# Shaping a minibinder for a Pseudomonas DJ-1/PfpI protein

The target is a DJ-1/PfpI family protein from Pseudomonas aeruginosa, possibly a single domain of it.

Target sequence: MPEPRLIACLIYPDVMSLDVTGPLQVFASANVERQRQGLPPFYRIQVLGERSEAVPSSAGIRICADLAWRDCPPESLDTLLVPGGLGVEAQTRNADLLAWLKAAEPCIRQLGSVCS

Starting minibinder, 77 residues: SRTETTIYEDAQGRIYILEIRYLENGTIVGSNGVLTLNEDGELELISGLKIIIDLSDPDDPDTTFEPATEDDFDLNQ

The two are predicted to dock like this:
């Protein structure tokens, strides 16, 4: 059985929670459909933040990052989702994050952006 | 085929729709959208992502990302 593909979603302060939870739910629902067919899951889902901690969204709820993006090897990713939100502009000035994204891009099977 | 739809409204009056369609050929289509009222009083999509997952090969799912459009949502449910 192949290893589950890693679906990661980057979060940051003032991220739009719908851009995080909606796309992730699509991948989670694919896993549920496989389970209904008696098959192992395709995907492993991980939320990446600046640190492994709760991050405030623009909806007023907090979303917990499972792992700091610095600690996620780019070669481990199948798919990286970059959600939109009020806080995205501040992230364009985060040089360490941008360097990590540039290093990750050639390693990633799929890069998805919502309103970036 | 079957469809799962989630609709809710935020404090600013924006509408969120997540529609997950399970097609009989083993494809899952997830449409994510945020809508607001335009000047004509009609809902207008302001952002959205359509994710298409083909599960027909049990070892190699095929994933496609497309922009969502208003036609991707059934707003009369």
């Amino acid at each position: 059985m192949p290893e589950p593909r890693l679906i990661a979603c980057l979060i940051y302060p003032d991220v739009m929670s719908l851009d995080v939870t909606g796309p992730l739910q699509v991948f989670a629902s694919a896993n549920v459909e496989r389970q209904r067919q008696g098959l192992p899951p395709f995907y492993r889902i991980q939320v990446l933040g600046e640190r492994s901690e709760a991050v405030p969204s623009s909806a007023g709820i907090r979303i917990c990052a499972d792992l700091a993006w610095r600690d996620c090897p780019p070669e481990s990713l199948d798919t990286l989702l970059v959600p939109g939100g009020l806080g995205v502009e501040a992230q364009t000035r985060n040089a360490d994050l941008l360097a990590w994204l540039k290093a990750a891009e050639p390693c990633i099977r799929q890069l998805g952006s919502v309103c970036s | 085929s079957r469809t799962e739809t989630t609709i809710y409204e935020d404090a600013q009056g924006r509408i969120y729709i997540l529609e997950i369609r399970y097609l009989e050929n083993g494809t899952i289509v997830g449409s994510n959208g945020v809508l607001t009222l335009n000047e004509d009083g009609e809902l207008e999509l302001i952002s959205g992502l359509k994710i298409i997952i083909d599960l027909s090969d049990p070892d190699d799912p095929d994933t496609t990302f497309e922009p969502a459009t208003e036609d991707d949502f059934d707003l009369n449910q």

The site includes a helical stretch of the target from L18 to R36, strand residues such as R5, Y43, Q110 and V114, and nearby loops. The binder meets it with its strands and a loop.

All structures and outcomes here are predictions from a structural model, plausible but untested by experiment. Each design is compared with its parent, the best design up to that point.

## 1. R2L/Y22V/D57M

Problem: What does R2L/Y22V/D57M do in the binder's first two strands and loop?

Solution: Predicted affinity is about the same, so the parent stays. Binder R2 gives up its salt bridge to target E33, but also its proximity to the like charge of R36, and these effects may offset each other. Valine at 22 still touches target E33, and position 57 has little contact in either form.

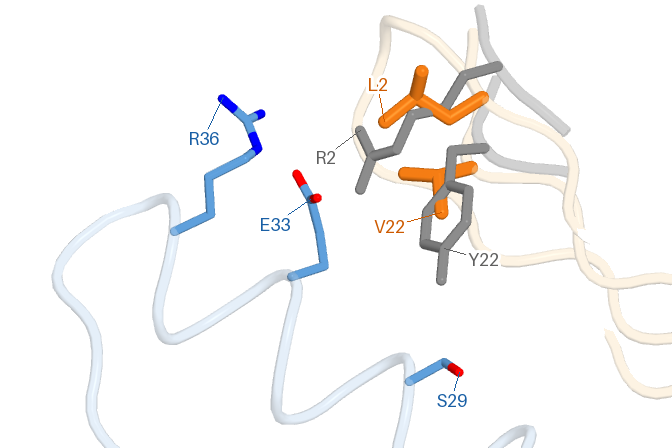
Y22V and R2L near target S29, E33 and R36, with old side chains gray, new ones orange and target residues blue. Each close-up shows one of several predicted models, with close polar atoms joined by dashes; the text goes by what most predictions agree on, which may be fewer bonds.

## 2. Y22M/P61M/T63A

Problem: How does Y22M/P61M/T63A fare across strand 2, the loop and strand 5?

Solution: The predicted effect is neutral, and the changes are dropped. Binder M22 only grazes target E33. M61 trades proline's contacts with target R5 for packing against R34 and a backbone hydrogen bond to Y43. Binder A63 stops packing against target Q110 but retains the backbone bond, which needs no particular side chain.

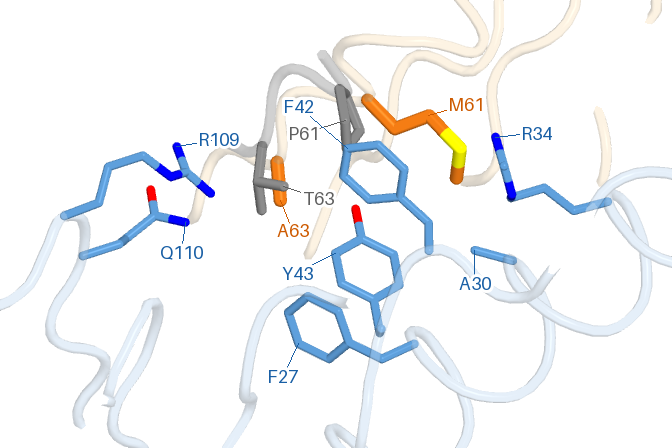
P61M and T63A with target F27, R34, F42, Y43 and Q110.

## 3. I20L

Problem: Does moving a side-chain branch with I20L matter in strand 2?

Solution: The calculation has no clear preference, and isoleucine remains. Leucine rests against target V26 instead of Q25 and S29, apparently an even exchange along the helix.

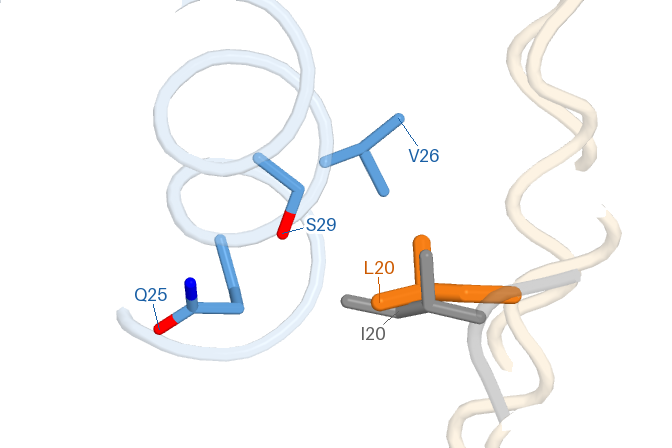
I20L beside target Q25, V26 and S29.

## 4. T27N/L49M

Problem: What follows from T27N/L49M in strands 3 and 4?

Solution: Affinity is expected to hold steady, and the parent is kept. Binder position 27 has no lasting contact with the target. Methionine at 49, flexible and still nonpolar, covers target P23 and V114 as leucine does.

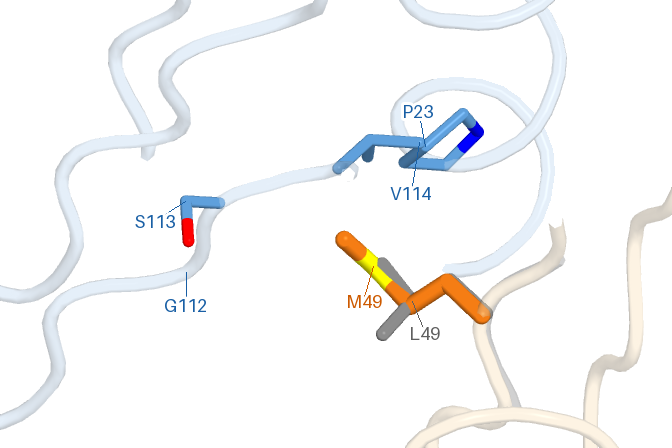
L49M beside target P23 and V114.

## 5. L49Q

Problem: What if L49Q makes that strand 4 position polar?

Solution: This is a comparable predicted binder, and leucine stays. Glutamine gives up packing against target P23 and V114 but hydrogen-bonds to the backbone of S113, which may repay the loss.

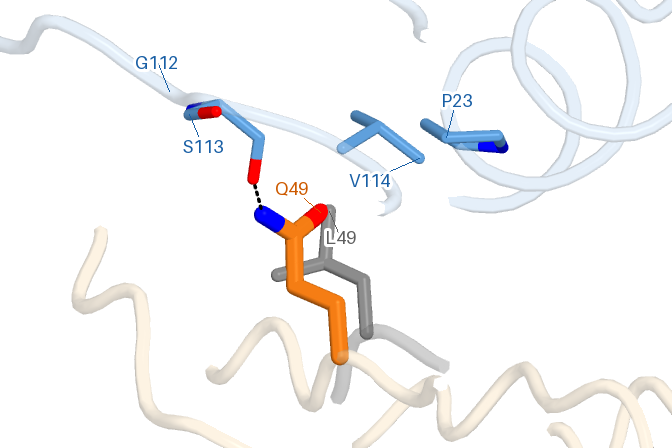
L49Q with target P23, S113 and V114.

## 6. S47M/I53Y/P61Y

Problem: How do strand 4 and the loop respond to S47M/I53Y/P61Y?

Solution: The design is strongly disfavored by the calculation and is discarded. In the parent, binder S47 touches target C115, I53 lies against V26, F27 and Y43, and P61 meets R5, F42 and Y43. The variant cannot be placed reliably on the target, so its contacts offer no explanation. Crowding by three larger side chains is one possibility.

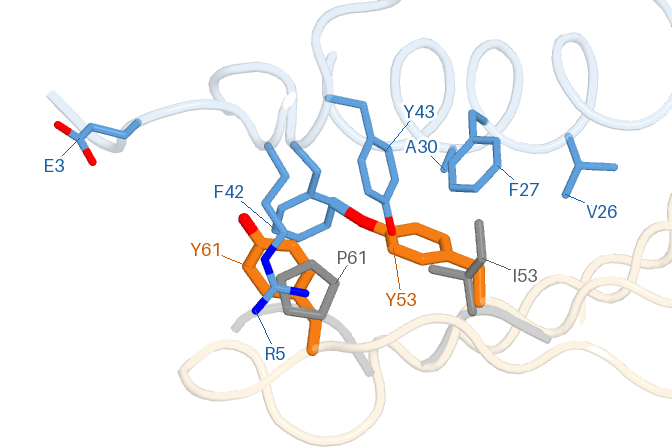
P61Y and I53Y with target R5, V26, F27, F42 and Y43.

## 7. N32Y

Problem: What happens when N32Y puts an aromatic ring on strand 3?

Solution: The change is expected to enhance affinity, and this design becomes the parent. Asparagine touches only target G22 and P23. Tyrosine spreads over target L18, D19, P23 and V114 and hydrogen-bonds to D19. A broad ring with a polar tip probably suits this patch, where nonpolar side chains sit beside an acidic one.

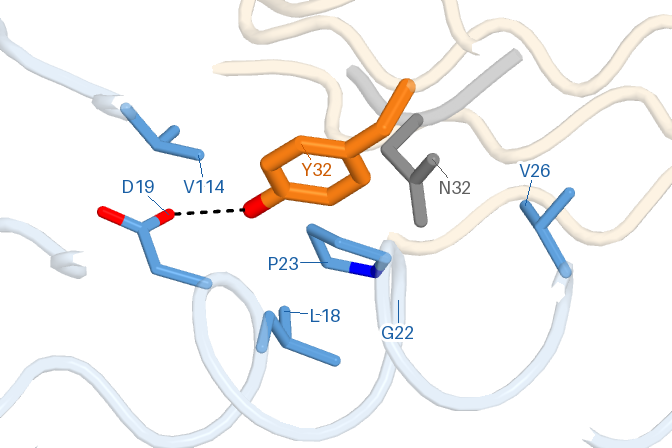
N32Y among target L18, D19, P23 and V114.

## 8. I28L/P58D/F65I

Problem: What comes of I28L/P58D/F65I in strand 3, the loop and strand 5?

Solution: The result is a better predicted binder, and all three changes carry forward. Binder D58 keeps the backbone hydrogen bond to target R34, adds a salt bridge to it and touches L39. Binder L28 shifts from target E33 toward S29 while staying on A30. At 65, isoleucine loses the ring's contacts with target F27, L81, L111 and G112 but gains a backbone hydrogen bond to Q110. The new polar contacts may help, though no single change can be credited.

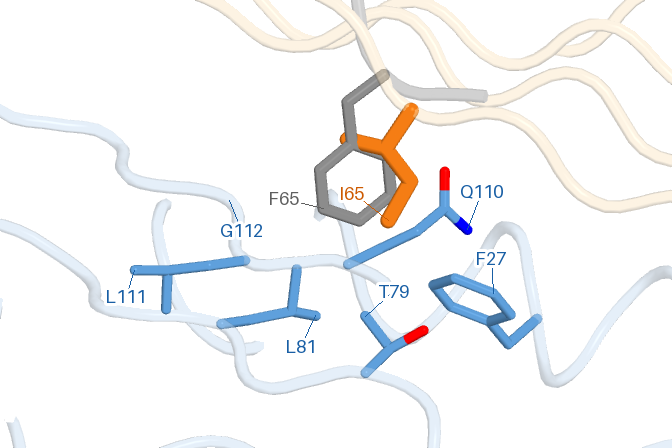
F65I with target F27, T79, L81 and Q110.

## 9. L18G/Y32F/D59S

Problem: How does L18G/Y32F/D59S play out in strands 2 and 3 and the loop?

Solution: The predicted effect is strongly negative, so the parent stands. Glycine removes binder L18's packing against target G22 and Q25. Phenylalanine at 32 lacks the hydroxyl, and the hydrogen bonds to target D19 and the L18 backbone vanish. Binder S59 loses the contact with target P2. Lost packing, lost hydrogen bonds and glycine's poor fit to strands could all contribute.

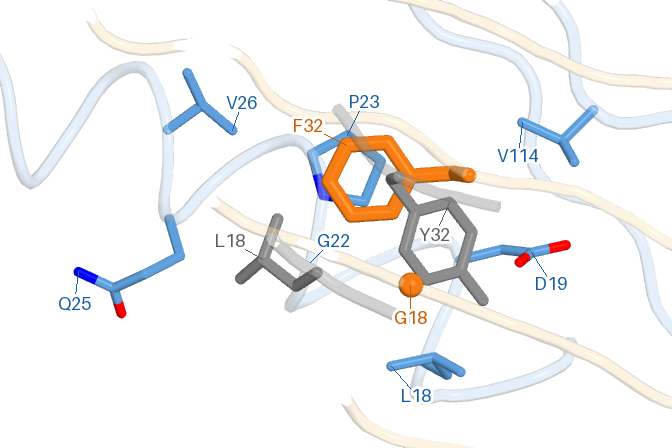
Binder Y32F and L18G near target L18, D19, G22 and Q25.

## 10. L49F

Problem: What does a ring at position 49, through L49F, do?

Solution: It is expected to reduce affinity and is not kept. Phenylalanine still meets target P23 and V114 but no longer G112. In strand 5, binder T63 loses target F27 and I65 loses T79. Since methionine and glutamine are tolerated at 49 in the starting design, the ring's rigid bulk may be the difficulty.

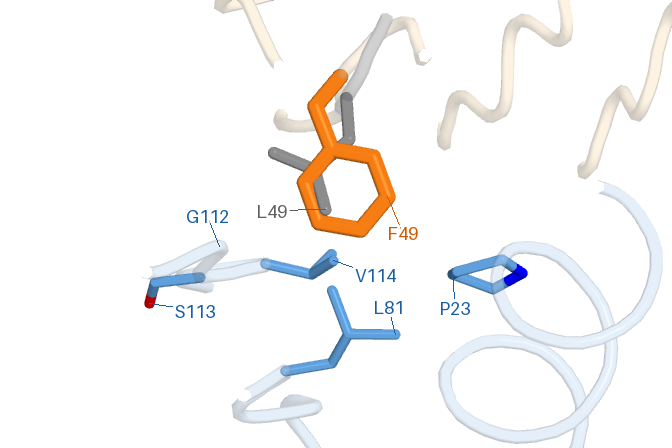
L49F beside target P23, G112 and V114.

## 11. Y16H/L18M/I53V

Problem: Where does Y16H/L18M/I53V, in strands 2 and 4, leave the design?

Solution: It is a poorer predicted binder, and the parent remains. Binder H16 preserves contact with target M16 and L18, but binder M18 loses target Q25. The shorter V53 reaches target Y43 while falling away from F27 and A30. Thinner coverage of the helix is a plausible cause.

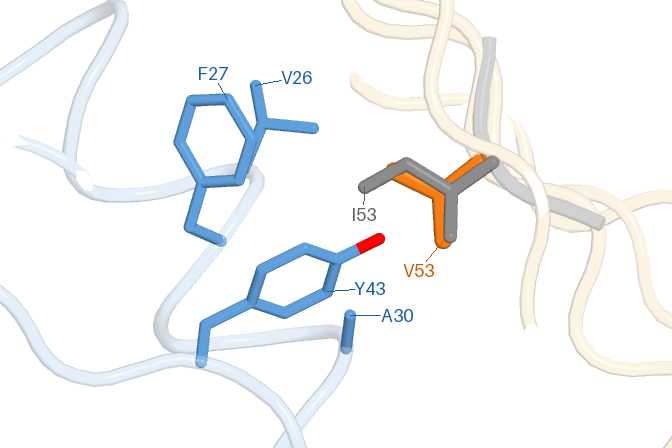
I53V with target F27, A30 and Y43.

## 12. R2H/Y8L/L18F

Problem: What is the effect of R2H/Y8L/L18F on the first two strands?

Solution: Predicted affinity falls sharply, and the changes are rejected. Binder H2 loses the salt bridge to target E33, while L8 still touches target L18. Binder F18 extends to target V26, and neighboring I20 loses Q25 and V26, suggesting that the ring displaces it. Design 1 loses the same salt bridge with little consequence, so that alone seems an unlikely cause.

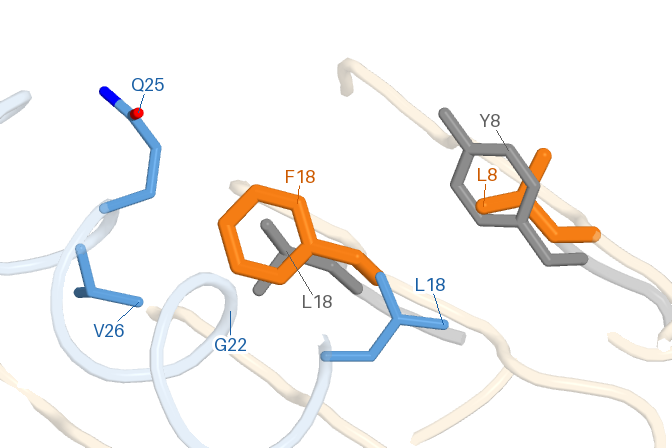
Binder L18F and Y8L near target L18, G22, Q25 and V26.

## 13. I51L/P61K

Problem: Does I51L/P61K, in strand 4 and the loop, make a difference?

Solution: Little change in affinity is predicted, and the parent is retained. Binder L51 holds target V26 and F27 but loses P23. K61 replaces a backbone hydrogen bond to target R5 with one to Y43 and also bonds to the E3 backbone. The loop's contacts rearrange, with gains and losses apparently balanced.

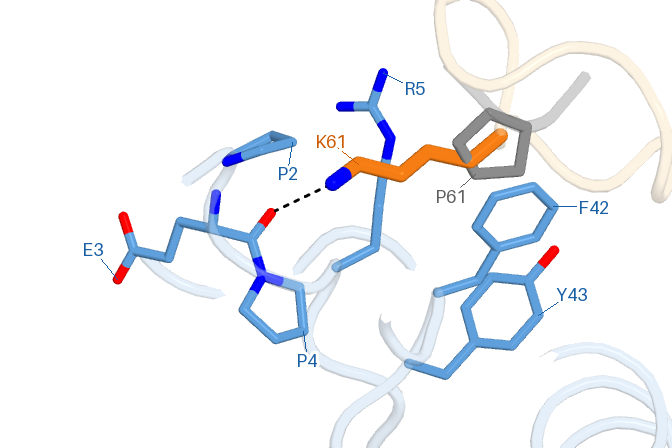
P61K among target E3, R5, F42 and Y43.

## 14. Y32N/I53K

Problem: How does Y32N/I53K, in strands 3 and 4, compare with the parent?

Solution: It is a far poorer predicted binder and is set aside. Binder N32 retreats to target G22 and P23, giving up the hydrogen bonds to D19 and reversing design 7. Lysine at 53 leaves target F27, A30 and Y43 for F42. Its charge probably suits that nonpolar patch poorly, though its share of the decline cannot be separated.

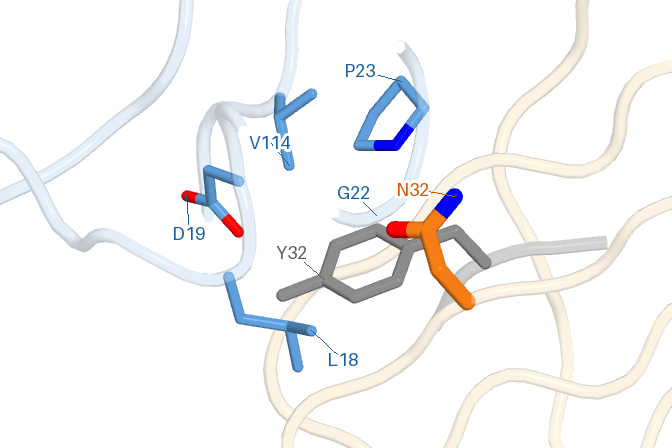
Y32N with target D19, G22, P23 and V114.

## 15. R14Y

Problem: What does exchanging a charge for a ring with R14Y do in strand 2?

Solution: The calculation rates the two about equally, so arginine stays. Binder R14 only brushes target S116, and tyrosine finds no consistent partner, as might be expected at the interface's edge.

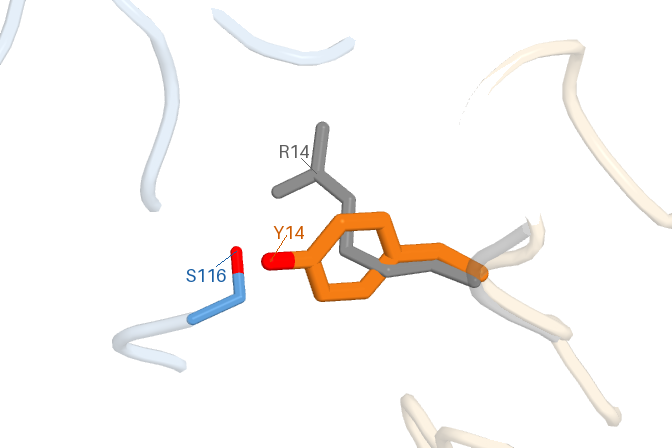
R14Y near target S116.

## 16. D58P/T63N

Problem: What results from D58P/T63N in the loop and strand 5?

Solution: The pair is favored by the calculation and is kept. Binder N63 retains threonine's contacts and adds hydrogen bonds to target R5, D78 and R109, along with packing against Y43. Its amide can both donate and accept hydrogen bonds, which likely suits this polar cluster. Proline at 58 gives up the salt bridge to target R34 but keeps the backbone bond and the L39 contact. That bridge thus appears dispensable, although neither change is tested alone.

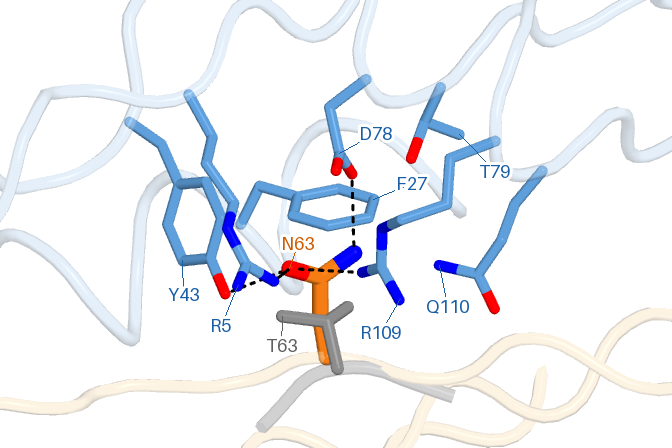
T63N among target R5, Y43, D78 and R109.

## What the target wants

Design 16 is the best overall, a far better predicted binder than the start, with a confidently modelled interface. Its net changes are I28L/N32Y/T63N/F65I.

Final sequence: SRTETTIYEDAQGRIYILEIRYLENGTLVGSYGVLTLNEDGELELISGLKIIIDLSDPDDPDNTIEPATEDDFDLNQ

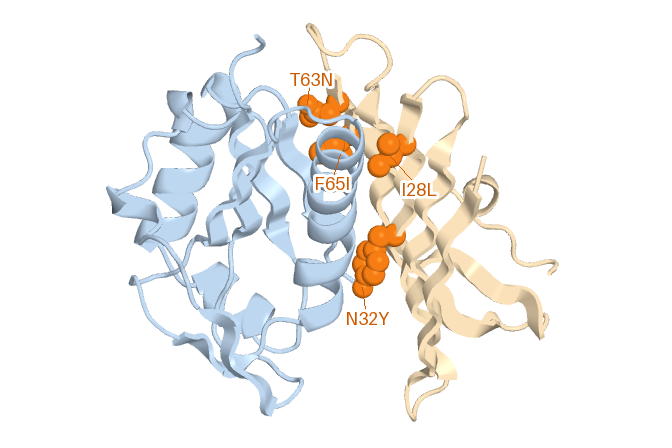
The final complex, with the target pale blue, the binder pale orange and side chains that differ from the start as orange spheres.

The predictions favor a nonpolar center flanked by hydrogen bonds. The clearest preference is tyrosine at binder position 32, covering target L18, P23 and V114 while bonding to D19. On the other flank, asparagine at 63 engages target R5, Y43, D78 and R109, and the strand 5 backbone bonds to R109 and Q110. Support for binder N63, L28 and I65 comes only from combined changes.

Between the flanks, the favored designs use medium aliphatic side chains at binder positions 18, 20, 28, 51 and 53 to cover the target helix, with L49 against target V114. Positions 14 and 27 appear permissive, and 49 accepts flexible replacements.

The calculation disfavors phenylalanine at 49. With less certainty, because other changes accompany them, it also argues against removing the hydroxyl at 32, replacing binder L18 with glycine, methionine or phenylalanine, and making I53 smaller, aromatic or charged.